The target is a cytochrome c from Chitinophagia, or possibly one domain of it. The site is made mostly of loops and includes two acidic side chains, a flexible glycine-rich stretch and a tryptophan. The binder is a 117-residue nanobody.

Target sequence: MQKAPFKLLSLFLTAFLFCSIQSNAQNMQKGKKIYETRCLACHQADGGGVPNMNAPLDGASNVVGNDIARLVRVIRNGYNERVALDGFYYSNAMTASPDLKDNELADLLTYIRNSWSNKASAINVAQVQAAKKKK

Starting nanobody: DVQLVESGGGVVQPGGSLRLSCVASGYASLLRNAGWYRQAPGKEREKVAHIYSSGNKIYADSAKGRFTISRDESKNTVYLQMNSLRPEDTAAYYCRAFDVSLGREYWGQGTLVTVSS

The two are predicted to dock like this:
């Protein structure tokens, strides 16, 4: 590790990338269990929500989009305002889940963003933590 | 075993209407989570409409207000009523069903819709 910063940084980056790959595969399995416990009753097994009450997650632009900070805030804090999505309104309050750890939230978001017809980026712990710093 | 068969495509004038049907065989509840996709020449396949087990429905912006998805569970059939058709709606239309318990999608072979004068 003689030529110091580059090789040391390279070893850390290699180890980090390896862990991230394992976490992504594990994220889907763990995310599904969290979904079944916390989200299923309202958003349904097919991610389709309930007419006029619970918004769909499948195919939703606000789910597969790039505003990860919004997704983190909505899940942690809940949401009790009427939501307009794709020309429909959904009015049921969404219960807060402030007790989800960063890794659990990353797992849940990865599952939602890659289930049913959704094909979006996986979410890791670093992205959840960065989302908390951004407003 | 499991098949989705679309029908109802054809040639129609601009402003006309067509009703597409998708019949599932070999699996009675398959169409509880089903939808329509289309692919125009040289374009990627895109979602047009979807109906969920709860009855909730979603539509692409290009379809909203003109197309209606519906389901008849007694006939194991999903429909797409297409009104006010435009030349831009010309495409192959595909039925898709998603089996949530297996995590598996199924596709029909497609039905061609041509909107031209």
């Amino acid at each position: 590790m003689q030529k110091a910063p580059f090789k040391l940084l390279s070893l850390f980056l290699t180890a980090f990338l390896f862990c991230s790959i394992q976490s992504n595969a594990q994220n889907m399995q763990k995310g599904k269990k969290i979904y079944e416990t916390r989200c299923l009753a309202c958003h349904q097994a097919d991610g389709g929500g309930v007419p006029n009450m619970n918004a769909p997650l499948d195919g939703a632009s606000n789910v597969v989009g790039n505003d990860i900070a919004r997704l983190v805030r909505v899940i942690r804090n809940g949401y009790n305002e009427r939501v307009a999505l794709d020309g429909f309104y959904y009015s049921n309050a969404m219960t807060a889940s402030p007790d989800l750890k960063d890794n659990e939230l990353a797992d849940l978001l990865t599952y939602i963003r890659n289930s049913w017809s959704n094909k979006a980026s996986a979410i890791n712990v670093a992205q959840v933590q960065a989302a908390k710093k951004k407003k | 075993d499991v098949q989705l068969v679309e029908s109802g495509g054809g040639v129609v004038q601009p402003g006309g209407s067509l009703r597409l049907s998708c019949v599932a065989s070999g699996y009675a509840s398959l169409l509880r989570n089903a939808g329509w996709y289309r692919q125009a020449p040289g374009k990627e396949r895109e979602k047009v409409a979807h109906i969920y087990s709860s009855g909730n429905k979603i539509y692409a912006d290009s379809a909203k207000g003109r197309f209606t998805i519906s389901r008849d569970e007694s006939k194991n059939t999903v429909y797409l009523q297409m009104n006010s058709l435009r030349p831009e709606d010309t495409a192959a239309y595909y039925c898709r069903a998603f089996d949530v318990s297996l995590g598996r999608e199924y596709w029909g072979q497609g039905t061609l819709v041509t909107v031209s004068s």

Residues are numbered sequentially along each chain, without an antibody numbering scheme. All structures and binding changes here were computed, and none was checked by experiment. Each variant was built on the reference, the best design up to that point, and compared with it.

## Variant 1: Tyr52Arg

Tyr52Arg, in the binder's CDR2, was expected to hurt binding severely. The tyrosine had rested against the target's Asp46, Gly48 and Asp58, hydrogen bonding to both the side chain and backbone of Asp58. With arginine, no reliable complex emerged. A positive charge looks attractive between two aspartates, but it probably could not replace the flat ring and well-placed hydroxyl.

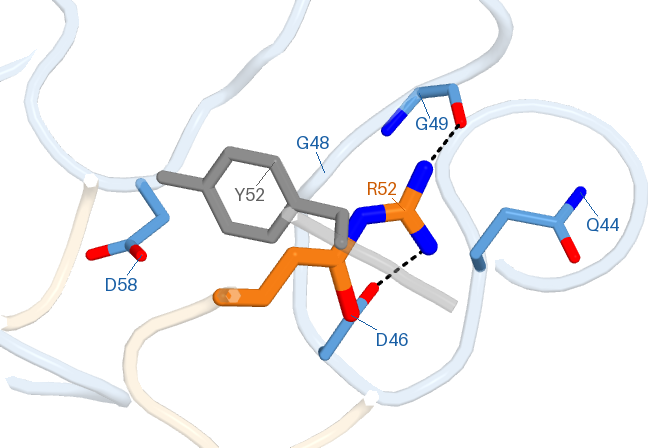
Tyr52Arg near target Asp46, Gly48 and Asp58, with the old side chain gray, the new one orange and target residues blue. Dashes in these pictures mark polar contacts in a single prediction; the text goes by what most predictions agree on, which may be fewer bonds.

## Variant 2: Tyr52Arg + Gly55Leu

A large loss was also predicted for Tyr52Arg + Gly55Leu. Gly55, in CDR2, had only grazed the target's Pro51, and the variant's placement was uncertain. Since Tyr52Arg was so damaging alone, this says little about leucine.

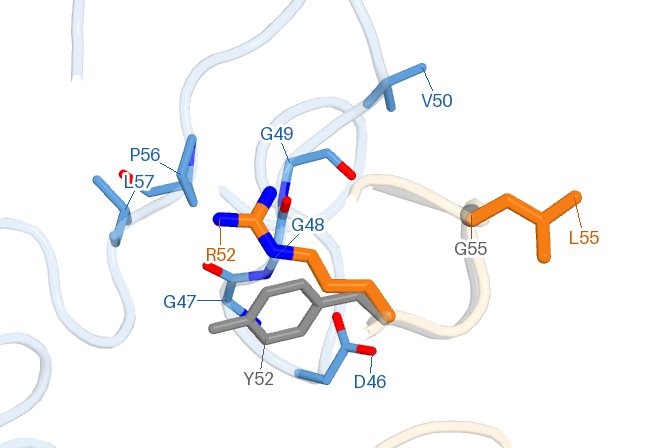
Tyr52Arg + Gly55Leu overlaid on the reference pose, near target Asp46, Gly48, Val50 and Pro56.

## Variant 3: Lys57Leu

Lys57Leu was expected to leave binding about the same. This CDR2 lysine had brushed the target's Phe88, while leucine brushed both Phe88 and Tyr90. The binder's Asn56 gained a hydrogen bond to Tyr90, with no evident benefit, and the starting design remained the reference.

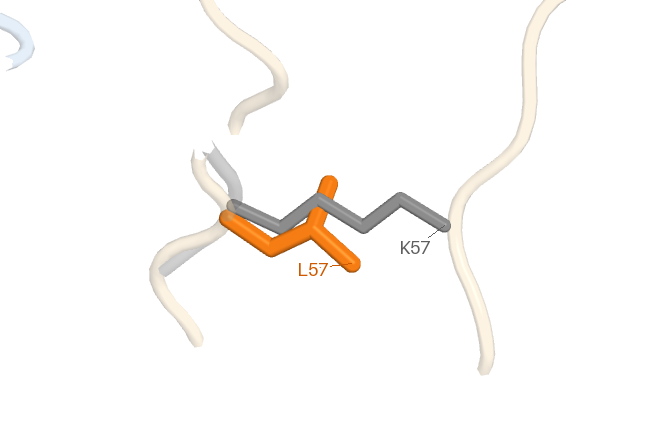
Lys57Leu, with no target residue near enough to draw.

## Variant 4: Asn33His

In CDR1, Asn33His was expected to hurt. Asparagine had packed against the target's Asp46, whereas the histidine variant had no dependable pose. Its ring may be too bulky for the space beside that aspartate.

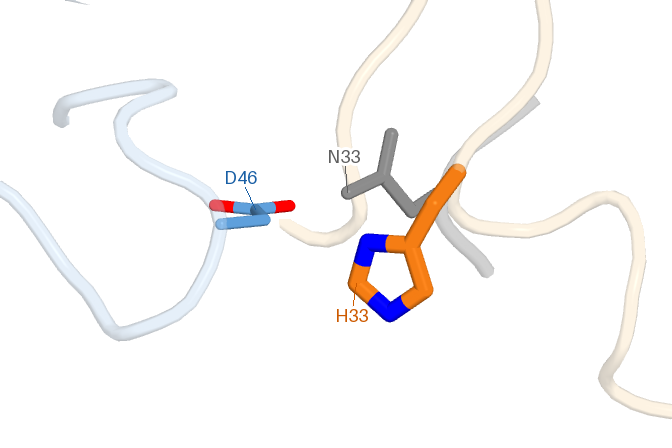
Asn33His beside target Asp46.

## Variant 5: Tyr52Arg + Arg96Lys

Together, Tyr52Arg + Arg96Lys sharply weakened predicted binding. Besides removing the tyrosine, the pair replaced a CDR3 arginine that hydrogen bonded to the backbone of the target's Trp116. The complex could not be modelled with confidence, and lysine's effect cannot be separated from that of Tyr52Arg.

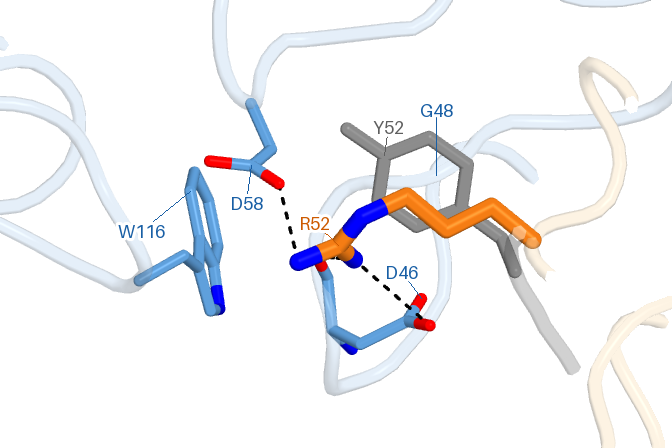
The Tyr52Arg mutation of this pair, with target Asp46, Gly48, Asp58 and Trp116.

## Variant 6: Arg96Asp

Arg96Asp was expected to hurt badly. No convincing pose replaced the one in which arginine reached the backbone of the target's Trp116. Aspartate is much shorter, cannot normally donate a hydrogen bond and brings negative charge to an acidic site; any of these could explain the loss.

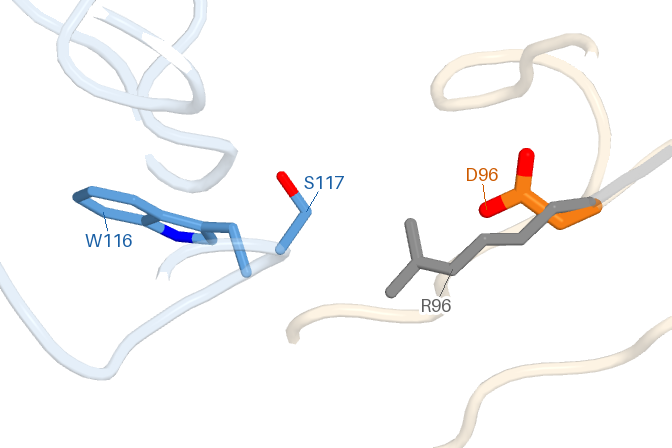
Arg96Asp overlaid on the reference pose, near target Trp116 and Ser117.

## Variant 7: Ile58Thr

Ile58Thr, in CDR2, was expected to help, and it became the reference. Isoleucine had made only glancing contact with the target's Pro56 and Asp58, while threonine settled against Pro56. The smaller, more polar side chain may have allowed a closer fit.

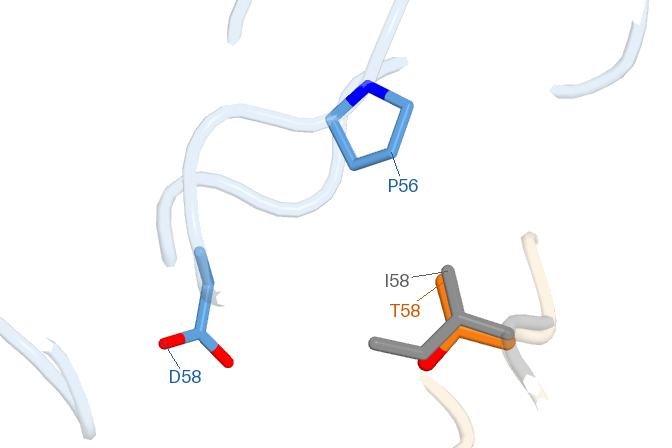
Ile58Thr with target Pro56 and Asp58.

## Variant 8: Tyr52Trp + Val100Glu

For Tyr52Trp + Val100Glu, the prediction was a steep drop in binding. Tyr52 had hydrogen bonded to the target's Asp58, and Val100, in CDR3, had lain against Ala45 and Asp46. The new pose was unreliable. Tryptophan adds bulk and lacks the hydroxyl, while glutamate could repel Asp46, so either or both might be responsible.

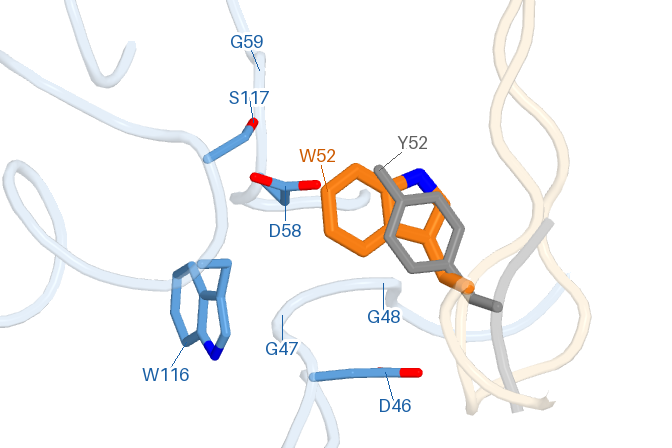
Tyr52Trp from this pair, overlaid on the reference pose near target Asp46, Gly48 and Asp58.

## Variant 9: Asn33Thr

Asn33Thr was expected to help greatly and was carried forward. Threonine kept the packing against the target's Asp46 and added a hydrogen bond to it. Elsewhere, the binder's His50 gained a hydrogen bond to Asp58, and its Arg96 regained the one to Trp116's backbone. Framework residue Lys47 lost its salt bridge to the target's Asp58 and its hydrogen bond to Ser117. Given the histidine result, a compact side chain seems to suit this position, perhaps by letting the whole interface reseat.

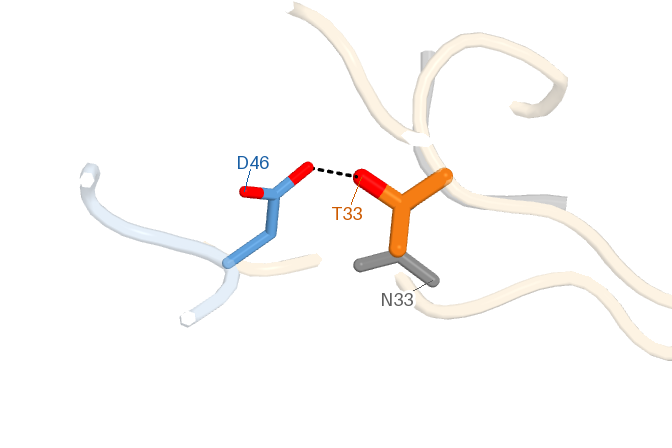
Asn33Thr beside target Asp46.

## Variant 10: Thr33Asn + Val100Pro

Thr33Asn + Val100Pro was expected to hurt considerably. Local contacts do not explain this: asparagine also hydrogen bonded to the target's Asp46, and proline still packed against Ala45 and Asp46. Farther away, the binder's His50 and Arg96 lost their hydrogen bonds, its Lys47 salt bridge returned, and its Asp61 came near the like-charged target Asp86. Undoing Asn33Thr might account for the loss, leaving proline's share unknown. Threonine's advantage apparently involves more than one hydrogen bond.

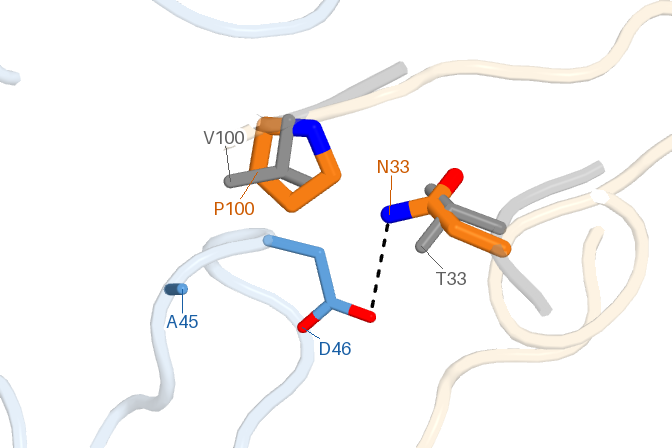
Thr33Asn + Val100Pro with target Ala45 and Asp46.

## Variant 11: Asn56Ser

Shortening a CDR2 side chain with Asn56Ser was expected to hurt. Serine preserved the hydrogen bond to the backbone of the target's Gly48 and the contact with Pro51, but no longer reached Val50. That lost packing is the likely cost.

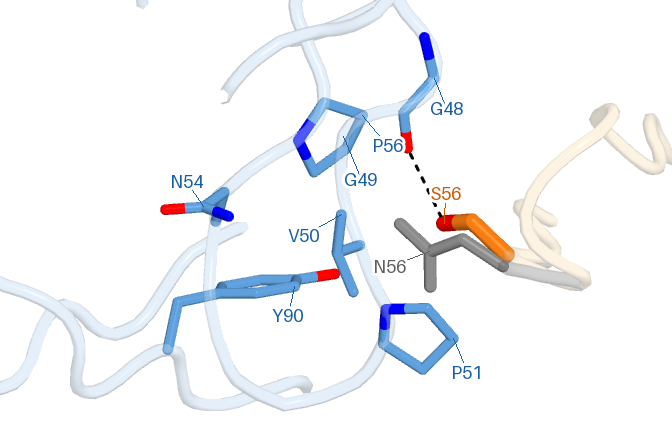
Asn56Ser near target Gly48, Val50 and Pro51.

## Variant 12: Ser53Asp + Arg96Val

Predicted binding fell far below the reference with Ser53Asp + Arg96Val. Ser53, in CDR2, had held the target's Asp46 through backbone and side-chain hydrogen bonds, while Arg96 had bonded to Trp116's backbone and touched Ser117. No trustworthy pose was found. Aspartate would face a like charge and valine has no side-chain donor, but the pair does not reveal which mattered more.

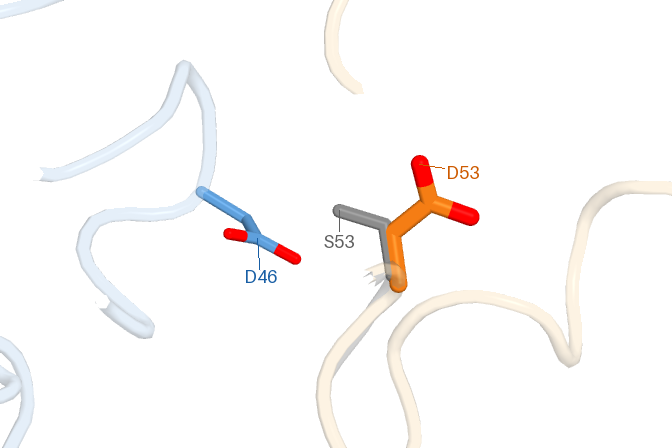
Ser53Asp from this pair, overlaid on the reference pose beside target Asp46.

## Variant 13: Ser54Asp

Ser54Asp, also in CDR2, was expected to do substantial harm. Serine had hydrogen bonded to the backbone of the target's Gly49 and touched Val50; with aspartate, the binder's position became uncertain. A carboxylate probably fits poorly against backbone carbonyls and a hydrophobic side chain.

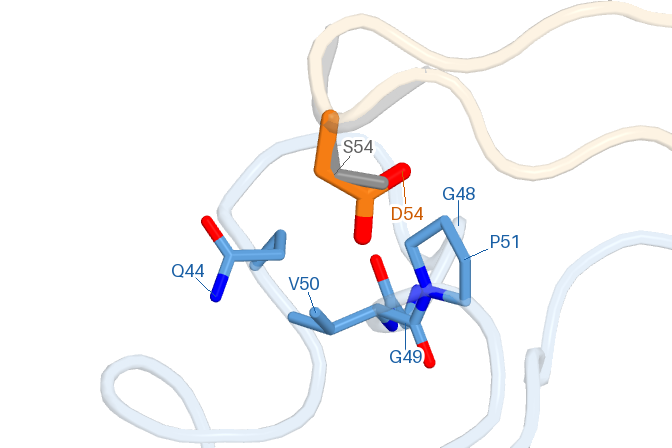
Ser54Asp near target Gly49, Val50 and Pro51.

## Variant 14: Lys57Ile

Lys57Ile made no real difference to predicted binding and was not kept. Lysine had no consistent target contact in this reference, and isoleucine merely skimmed Phe88. As with leucine, the side chain seemed too peripheral to matter.

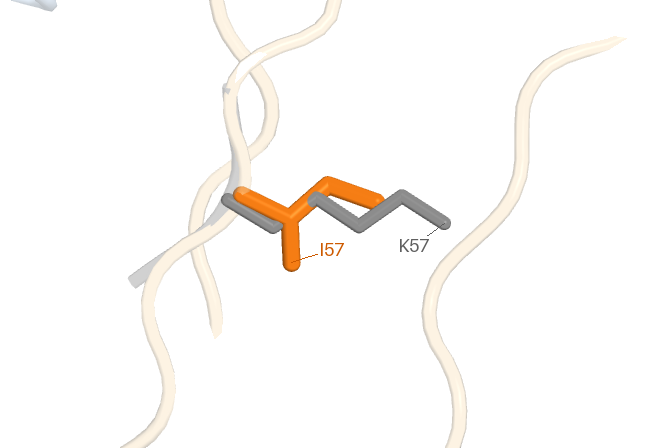
Lys57Ile, with no target residue within drawing range.

## Variant 15: Ser29Phe + Phe98Tyr

Ser29Phe + Phe98Tyr was expected to help, and both mutations were kept. Position 29, in CDR1, made no steady target contact before or after. In CDR3, tyrosine packed against the target's Trp116 as phenylalanine had. These contacts do not explain the gain, and neither mutation can be credited alone.

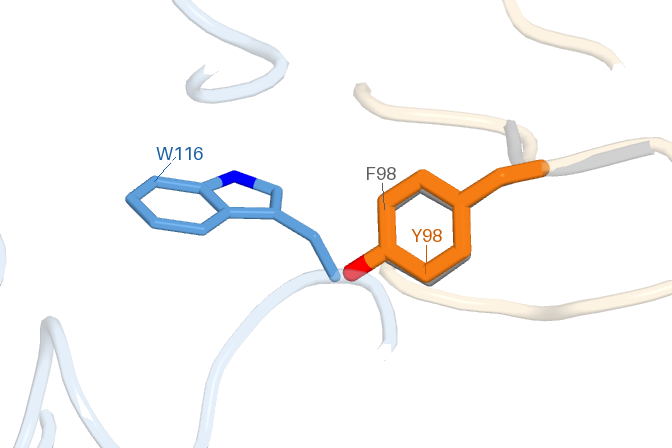
Phe98Tyr from this pair, beside target Trp116.

## What this target wants

The best design combined Ser29Phe + Asn33Thr + Ile58Thr + Phe98Tyr. It had a confidently modelled interface and was predicted to bind far better than the starting nanobody.

Final nanobody: DVQLVESGGGVVQPGGSLRLSCVASGYAFLLRTAGWYRQAPGKEREKVAHIYSSGNKTYADSAKGRFTISRDESKNTVYLQMNSLRPEDTAAYYCRAYDVSLGREYWGQGTLVTVSS

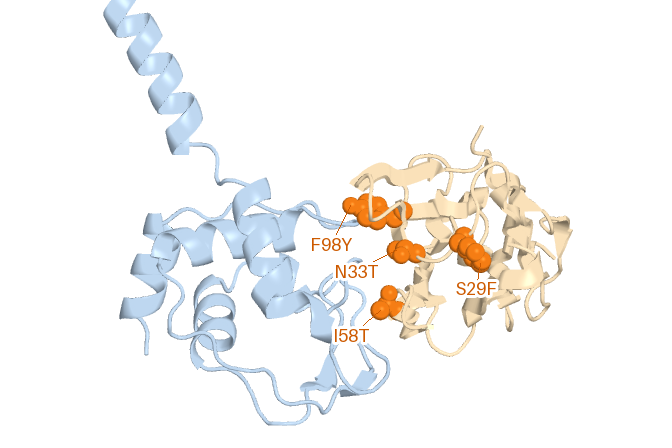
The final complex, with the target pale blue, the binder pale orange and the mutated side chains as orange spheres.

The predictions favor compact hydrogen-bond donors around the target's Asp46, supplied by the binder's Thr33 and Ser53, with Val100 packing alongside. They favor keeping Tyr52, which spanned Asp46, Gly48 and Asp58 and shared Asp58 with the binder's His50. Along the target's Gly48 to Pro56 stretch, neutral polar side chains did best: Ser54 and Asn56 combined backbone hydrogen bonds with packing, and Thr58 fitted against Pro56.

At the target's Trp116, the models favor a long donor, Arg96, with an aromatic ring at binder position 98, although no nonaromatic residue was tried there. The framework's Lys64, also untested, bonded to the backbone of the target's Asp86.

The predictions argue against aspartate at binder positions 54 and 96, histidine at 33, serine at 56 and arginine at 52, while hydrophobic replacements at 57 offered nothing. Every variant that added an acidic residue fared much worse, though some carried a second mutation. Yet opposite charge alone was not enough: this site appeared to reward close fit and well-placed hydrogen bonds.